# Reshaping a helical minibinder against an oxidoreductase

Our target is an oxidoreductase, or possibly one domain of it: MNQKVVVVTGCTEGGIGYHLAKEFAQNNCRVFATARRVEAIGDVEALGMEKVHLDVANKESIQTAIEQIVEKAGRIDILVNNAAIHSVGAIADVDLGQVRRAIETNVIGVLAMSQAVIPLMAAQGGGKIVNIGSIVGYLPLPWAGIYSMTKAALSSFSDTMRIEVKPFNIDVIVVTPDVIPSHPRPLLSSISQEQSNPTSTSPARRRRPSH

Our starting design is a 94-residue minibinder: DDDDDDIARAIVVFLYQIFIDFLNDDDPDVRRELARFLRFIIKYLLDDDKPTYRRAVLEFLRNLDDDELERLISSFPDDDDDDFLQRLEAERDR

Predicted starting complex, target first:
Amino acid sequence: MNQKVVVVTGCTEGGIGYHLAKEFAQNNCRVFATARRVEAIGDVEALGMEKVHLDVANKESIQTAIEQIVEKAGRIDILVNNAAIHSVGAIADVDLGQVRRAIETNVIGVLAMSQAVIPLMAAQGGGKIVNIGSIVGYLPLPWAGIYSMTKAALSSFSDTMRIEVKPFNIDVIVVTPDVIPSHPRPLLSSISQEQSNPTSTSPARRRRPSH
Amino acid sequence: DDDDDDIARAIVVFLYQIFIDFLNDDDPDVRRELARFLRFIIKYLLDDDKPTYRRAVLEFLRNLDDDELERLISSFPDDDDDDFLQRLEAERDR
Repeated sequence: MNQKVVVVTGCTEGGIGYHLAKEFAQNNCRVFATARRVEAIGDVEALGMEKVHLDVANKESIQTAIEQIVEKAGRIDILVNNAAIHSVGAIADVDLGQVRRAIETNVIGVLAMSQAVIPLMAAQGGGKIVNIGSIVGYLPLPWAGIYSMTKAALSSFSDTMRIEVKPFNIDVIVVTPDVIPSHPRPLLSSISQEQSNPTSTSPARRRRPSH
Repeated sequence: DDDDDDIARAIVVFLYQIFIDFLNDDDPDVRRELARFLRFIIKYLLDDDKPTYRRAVLEFLRNLDDDELERLISSFPDDDDDDFLQRLEAERDR
């Protein structure tokens, strides 16, 4: 069987992206683990993964990373958009420059990565785009409002993109992780259920928190 | 209740994501900002009347190994948090 080619953004060692990449590699996928600083991913080559520099907020970095991956593997079957940054502080006080950077990575970066892979996936006959969301996007926590805002935006545009790219046999899946990686629960079980938008049919994972 | 469990798990994952970014961001100003936030939000969630928030913080702390906990505690300002730091270690040991 053909090995699936998986790209994971935001693979800093110990993080959710890193552990997702590791799970894909353990399931016979060819994995490109990406981060703004490749040394922050750690030594993953013994796990069968390849490291690629990628800053999702930088258009030239996206183009370079996609070209490197396509030169090496000829395809991208699964894109996991996990890269995100925080902008912390009270809404009344947050620095708007930091807010703009959070939007550039957490929202625009996901859109830009999707725009870069959708034509490739369409030409291949399909693919999957997995966006890492959060229920915190609907939970009012103090000083976390900008992060929450970006995760709500991610969920919103993901639902629209899912409709638009379905004719190209591209699935768009929003995953809300509910375990931390030091726990031995597999993260891939919520992603590998490829049938009929499982994130849109799971009421607990889609529900907004009460305000 | 299932909604409370989902909220607690979401908070645990959120705290962990911030902690990993704190450990690994290459900008020391960002690391200090994240450390200040972690101190604030953990204190808020521990002092909240809602058992769900407290349960999430306890789960987050119990999943840190000793080195991770030391790095978290060492990131907090020394001059006004001795009681908070002692509470944090006591909550983990429960």

The site is mostly loops. On the target, it takes in the stretch from Thr12 to Ile16, then His86 and Val88, a largely hydrophobic patch from Ile135 to Tyr147, and the loop from Thr176 to Ser182. The binder lays its first helix across this surface, its second against the target's Val88, Pro142 and Trp143, and its third beside the target's Ile180.

Every structure you will hear about, and every gain, loss or tie, is a computational estimate rather than a measurement. Each candidate carries replacements in the binder and is compared with the current lead, initially the starting design.

## 1. Asp21 and Tyr44

We begin with histidine in place of Asp21 and proline in place of Tyr44. The aspartate hydrogen-bonds to the target's His86, and the tyrosine rests on its Pro142.

Swap these in and the binder ends up, by prediction, far weaker. No reliable pose emerges, so we have no new contacts to inspect. Proline probably disrupts the second helix, and histidine may be a poor partner for His86, but we cannot divide the blame.

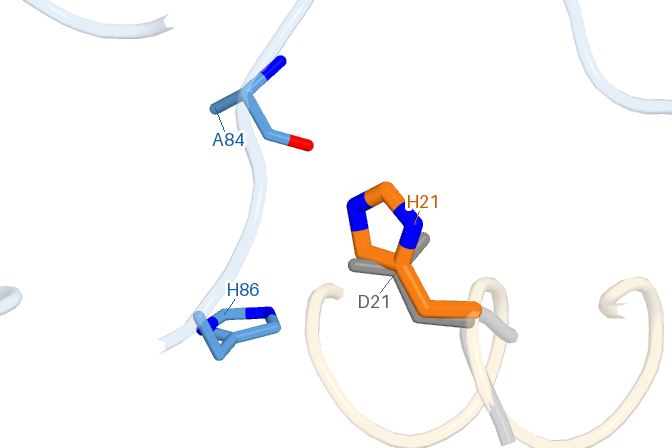
Histidine in place of Asp21, overlaid on the earlier pose near the target's Ala84 and His86, with the old side chain gray, the new one orange and target residues blue. Throughout, dashed lines are the polar contacts of just the one model drawn; the text counts only contacts that most of the models share.

## 2. Ile11 and Tyr16

Next, leucine goes in place of Ile11, which touches the target's Leu139, and phenylalanine in place of Tyr16. That tyrosine lies against the target's Ile180 and Pro181 and hydrogen-bonds to the backbone of its Gly14.

Compared with the current lead, this pair produces looser predicted binding. The leucine shifts to the target's Leu141, the phenylalanine keeps only Ile180, and contacts fall away at binder residues Val13, Ile20 and Ile41. Losing the tyrosine hydroxyl plausibly frees an anchor, though the leucine may contribute.

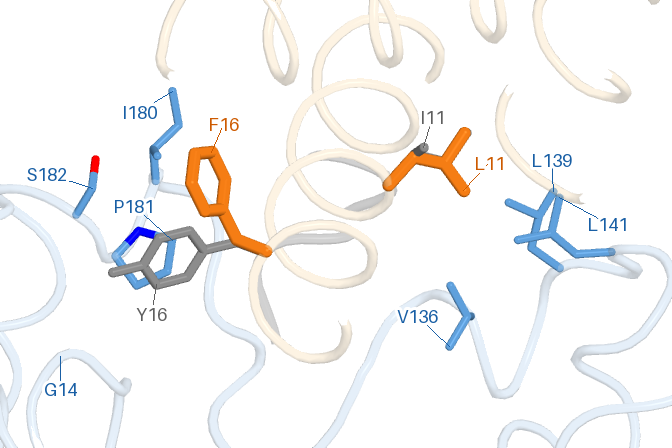
Phenylalanine in place of Tyr16 and leucine in place of Ile11, with the target's Gly14, Leu139, Leu141, Ile180 and Pro181.

## 3. Phe40 and Tyr44

Now take leucine in place of Phe40 and tryptophan in place of Tyr44. Both original rings touch the target's Pro142, and Phe40 also meets its Trp143.

If the binder undergoes these replacements, its complex is expected to form about as readily. The leucine keeps only Trp143, but the tryptophan spans both target residues, and the binder's Ile41 now reaches Trp143 too. The hydrophobic coverage seems simply redistributed, and we keep the current lead.

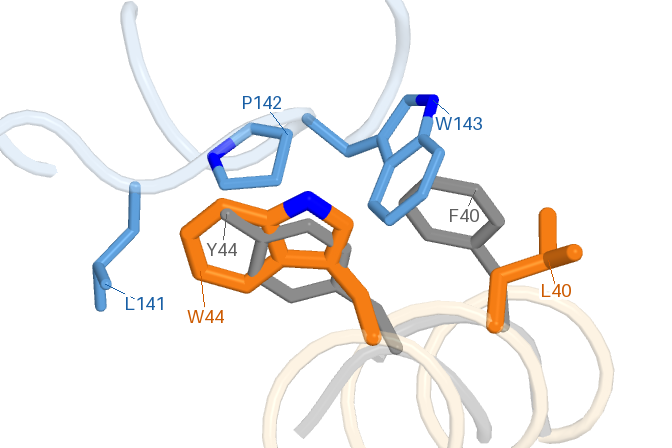
Tryptophan in place of Tyr44 and leucine in place of Phe40, beside the target's Leu141, Pro142 and Trp143.

## 4. Phe40 and Tyr44 again

At the same two rings over the target's Pro142, we try tyrosine in place of Phe40 and lysine in place of Tyr44.

Versus the current lead, this candidate is predicted to be a much weaker binder, and the model cannot place it with confidence. Trading the ring at 44 for a charge may uncover the target's proline, although the added hydroxyl at 40 could also matter.

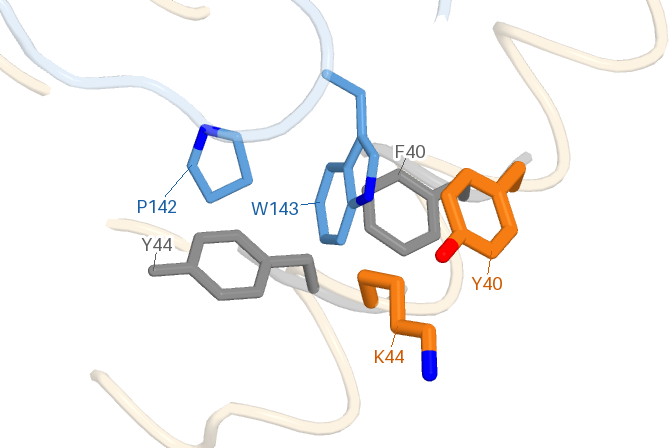
Tyrosine in place of Phe40 and lysine in place of Tyr44, near the target's Pro142 and Trp143.

## 5. Gln17 and Ile20

Back on the first helix, we put glutamate in place of Gln17 and valine in place of Ile20. The glutamine touches the target's Ile16 and hydrogen-bonds to its Tyr147; the isoleucine covers its Gly14 and Gly15.

Make this swap and the modelled binder binds much like the current lead, which stays. All those contacts survive, presumably because glutamate has glutamine's shape and valine remains a branched hydrophobic group.

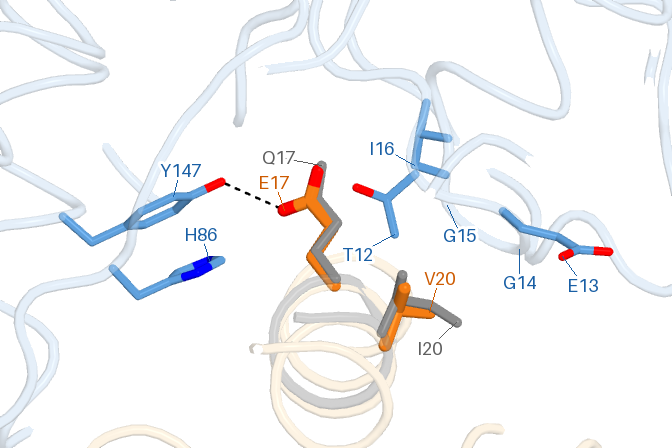
Valine in place of Ile20 and glutamate in place of Gln17, with the target's Gly14, Gly15, Ile16 and Tyr147.

## 6. Ala10 and Tyr44

Here phenylalanine goes in place of both Ala10, which touches the target's Ile135, and Tyr44, over its Pro142.

These replacements produce looser computed binding than the current lead. Phe44 keeps its contact, and Phe10 adds the target's Thr176, Pro177 and Asp178. Yet the binder's Ile7 leaves the target's Leu139, and its Gln17 loses the hydrogen bond to Tyr147. A rigid ring at 10 may nudge the helix out of position.

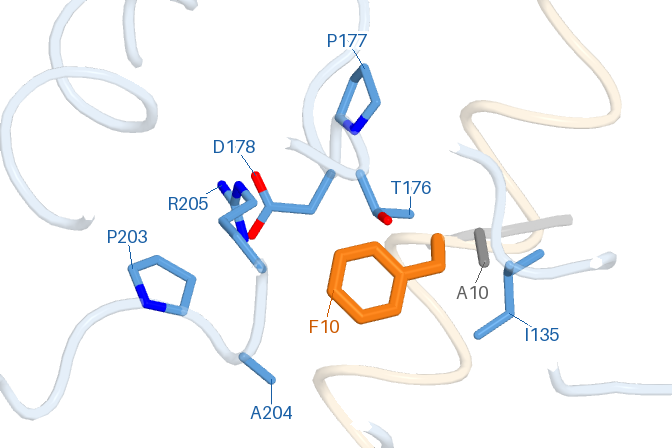
Phenylalanine in place of Ala10, with the target's Ile135, Thr176, Pro177 and Asp178.

## 7. Asp6 and Phe40

This candidate has arginine in place of Asp6, which just grazes the target's Ile135, and leucine in place of Phe40, on its Pro142 and Trp143.

With these changes, the complex is predicted to form about as readily, so neither is kept. The arginine settles against Ile135. The leucine again gives up Pro142 while the binder's Ile41 gains Trp143, suggesting that position 40 can manage without a ring.

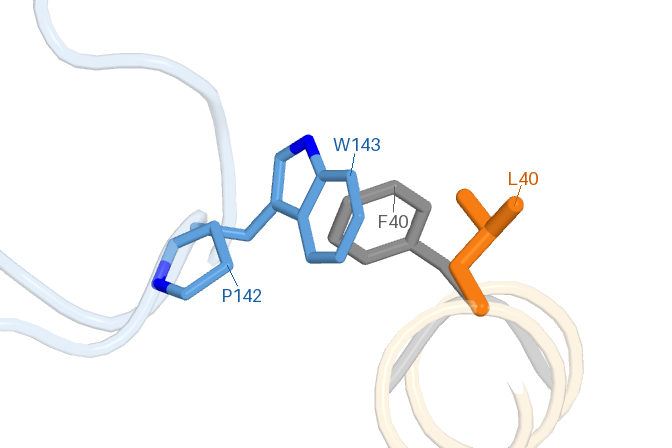
Leucine in place of Phe40, beside the target's Pro142 and Trp143.

## 8. Phe40 and Asn63

Now consider lysine in place of Phe40, over the target's Pro142 and Trp143, and serine in place of Asn63, which touches its Ile180 from the third helix.

Versus the current lead, this is probably the stronger binder, the predictions say, and we carry both replacements forward. Serine keeps Ile180. Lysine touches only Trp143, which the binder's Ile41 and Tyr44 now reach too. Lysine's long chain may suit that aromatic ring, but leucine gave similar contacts without a gain, so contacts alone don't explain the result.

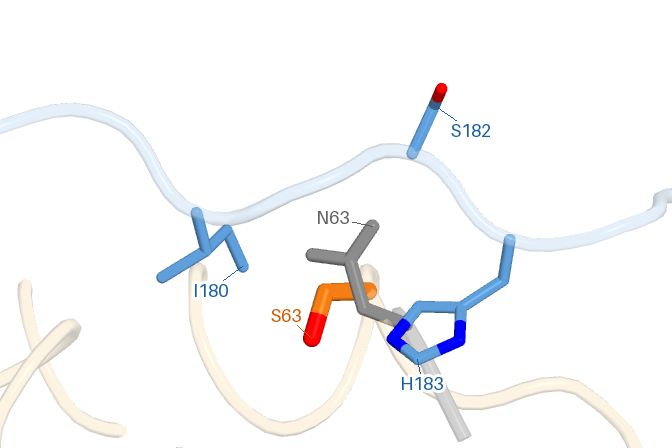
Serine in place of Asn63, near the target's Ile180, Ser182 and His183.

## 9. Ala10 and Ile18

Next come glutamine in place of Ala10, beside the target's Ile135, and valine in place of Ile18, against its His86.

Bring these in and the binder ends up stronger in the computation, becoming the current lead. Valine keeps His86, while glutamine reaches the target's Ile135, Thr176 and Asp178. Some packing goes, including the binder's Phe14 on the target's Ala144, and the binder's Asp6 now sits near the like-charged Asp178. A flexible, polar side chain may suit this partly polar spot better than phenylalanine, though valine could share the credit.

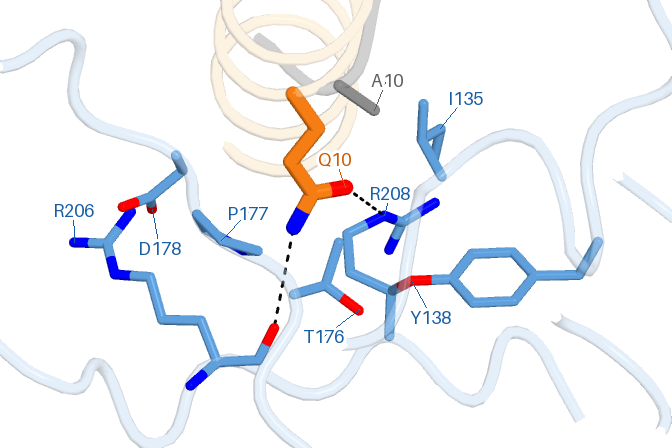
Glutamine in place of Ala10, with the target's Ile135, Thr176, Pro177 and Asp178.

## 10. Gln17 and Asn24

We try glutamate in place of Gln17, on the target's Ile16, and histidine in place of Asn24, which touches its Thr12 and hydrogen-bonds to the backbone of its Glu13.

The pair produces predicted binding equivalent to that of the current lead, which stands. Both new residues preserve the old contacts, though the binder's Asp21 loses its packing against the target's His86. Histidine apparently does asparagine's job here.

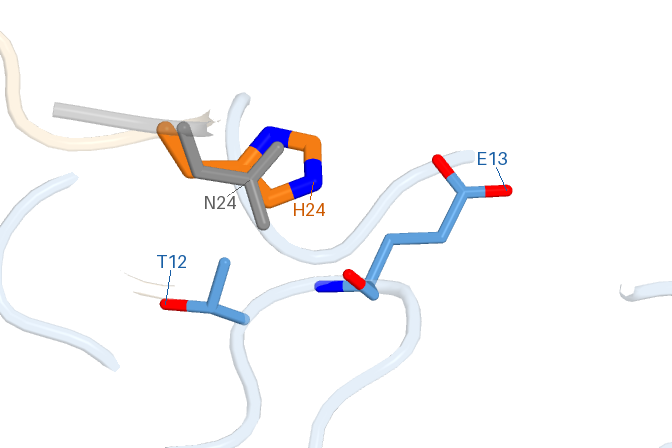
Histidine in place of Asn24, beside the target's Thr12 and Glu13.

## 11. Asp6 and Val12

Now we put arginine in place of Asp6, the acid near the target's Asp178, and alanine in place of Val12, which touches its Ile180.

If the binder undergoes both, the complex is expected to form more readily, and this becomes the current lead. Arginine lies against Asp178, the binder's Arg9 gains a hydrogen bond to that residue's backbone, and alanine still meets Ile180. Relief of charge repulsion is a likely reason, which would fit arginine bringing no gain in candidate 7, before that repulsion appeared. The smaller alanine may help too.

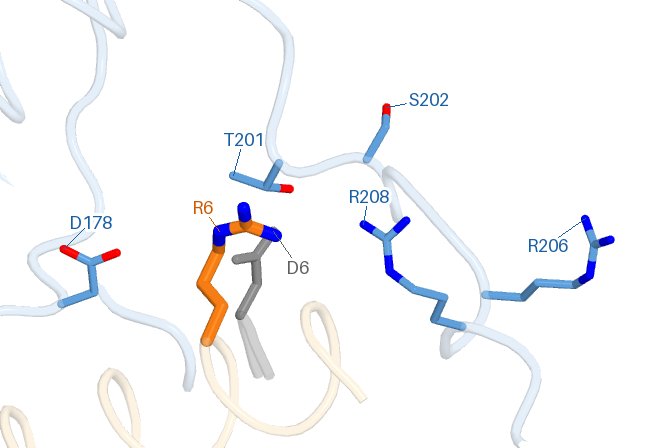
Arginine in place of Asp6, with the target's Asp178, Arg206 and Arg208.

## 12. Gln17 and Tyr44

Take glutamate in place of Gln17, against the target's Ile16, and tryptophan in place of Tyr44, now on both its Pro142 and Trp143.

Versus the current lead, this is probably an equally good binder in the model, and we leave it aside. Both positions keep their partners, while the binder's Arg9 comes near the target's like-charged Arg185. The larger ring seems to offer little once tyrosine covers the patch.

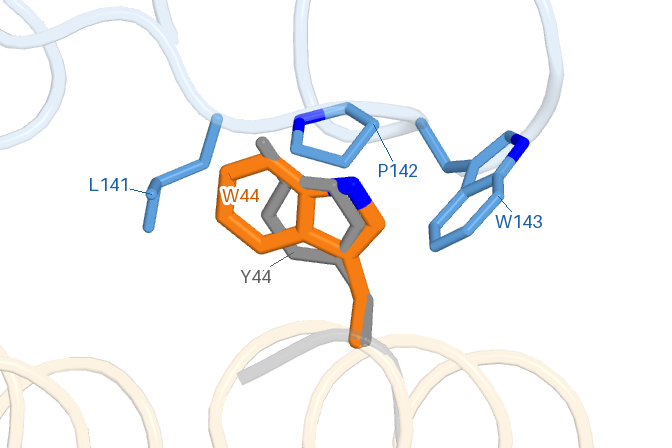
Tryptophan in place of Tyr44, beside the target's Leu141, Pro142 and Trp143.

## 13. Gln17 and Phe37

Glutamate in place of Gln17, still on the target's Ile16, now comes with tyrosine in place of Phe37, which sits among its Val88, Trp143 and Ala144.

Swap these in and the binder is predicted to bind just like the current lead, which we retain. The contacts are unchanged, so the ring at 37 probably does the work, with room for a hydroxyl.

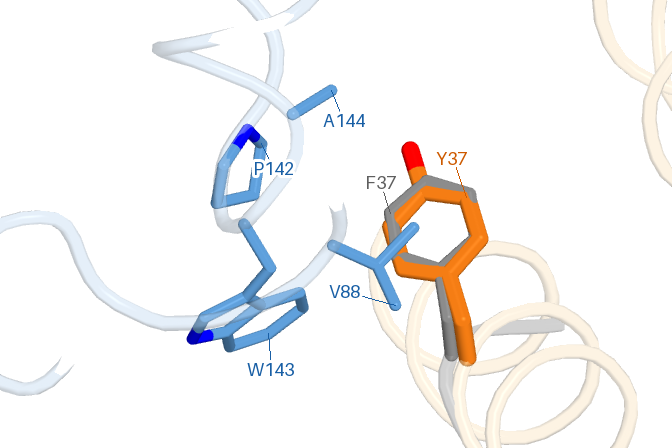
Tyrosine in place of Phe37, among the target's Val88, Pro142, Trp143 and Ala144.

## 14. Val18 and Glu59

Here we have isoleucine in place of Val18, on the target's His86, and valine in place of Glu59, which only brushes its Ile180.

Together they produce equivalent computed binding, and the current lead stays. Isoleucine makes no lasting contact, and Val59 remains marginal. Restoring isoleucine at no evident cost hints that glutamine mattered more in candidate 9.

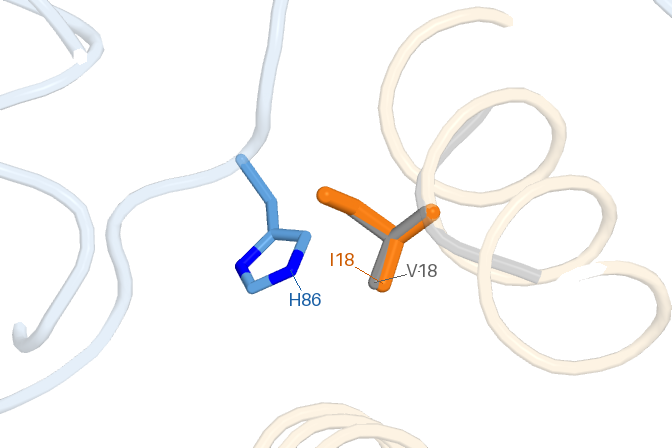
Isoleucine in place of Val18, near the target's His86.

## 15. Asp1 and Tyr44

Next is glycine in place of Asp1, which has no settled contact with the target, and phenylalanine in place of Tyr44, on the target's Pro142 and Trp143.

So altered, the binder is expected to form its complex as readily, and neither replacement is kept. Glycine stays clear of the target, and phenylalanine holds both partners. The hydroxyl looks dispensable, which points to Phe10 as the likelier problem in candidate 6.

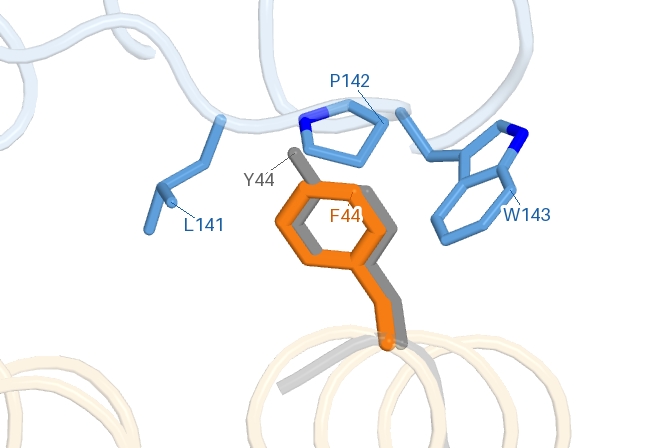
Phenylalanine in place of Tyr44, beside the target's Leu141, Pro142 and Trp143.

## 16. Tyr16 and Leu34

Now arginine goes in place of Tyr16, which links the target's Gly14 backbone with its Ile180 and Pro181, and threonine in place of Leu34, on its Val88.

Versus the current lead, this candidate is predicted to be the weaker binder. Arginine only skims Gly14, threonine loses hold of the target, and the binder shifts position. Both helices give up hydrophobic packing, so either loss could be responsible.

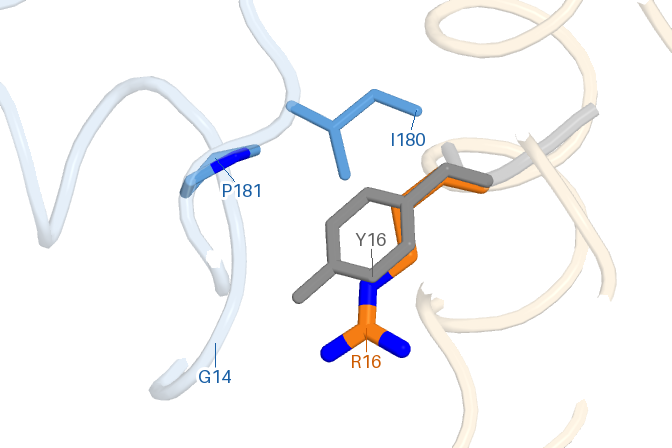
Arginine in place of Tyr16, with the target's Gly14, Ile180 and Pro181.

## What this target asks of a binder

The best design overall is candidate 11: DDDDDRIARQIAVFLYQVFIDFLNDDDPDVRRELARFLRKIIKYLLDDDKPTYRRAVLEFLRSLDDDELERLISSFPDDDDDDFLQRLEAERDR

It carries Arg6, Gln10, Ala12, Val18, Lys40 and Ser63. It is predicted to bind far better than the starting design, with a confidently modelled interface.

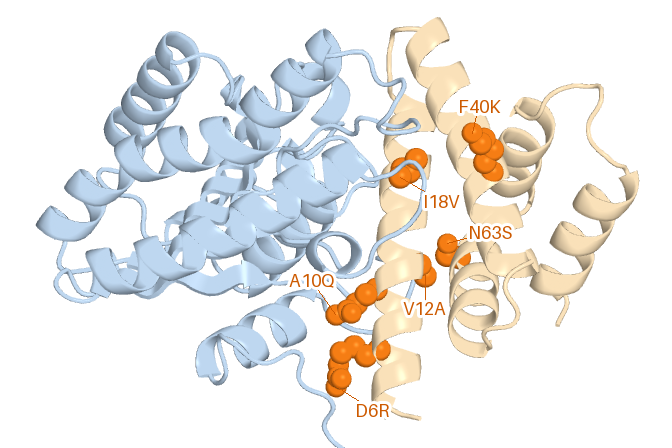
The whole final complex, with the target pale blue, the binder pale orange and side chains that differ from the start as orange spheres.

On the first helix, the predictions favor a hydrophobic core. The binder's Ile11, Val13 and Phe14 cover target residues including Leu139, Val179 and Tyr147, although 13 and 14 are never varied here. They favor tyrosine at 16, whose ring and hydroxyl bridge two target loops, and retain Asp21 for its hydrogen bond to the target's His86. Around the target's Asp178, they favor arginine at 6, a flexible polar residue at 10, and the existing Arg9, which forms a salt bridge. Small side chains at 12 and 63 suffice against the target's Ile180.

On the second helix, they favor hydrophobic residues at 34 and 41 and aromatic rings at 37 and 44, covering the target's Val88, Pro142 and Trp143. Position 40 accepts leucine or lysine.

As for what to avoid, remember that every replacement is tested in a pair. With that caution, the predictions argue against proline or lysine at 44, a bulky ring at 10, an acid close to the target's Asp178, and giving up the tyrosine at 16.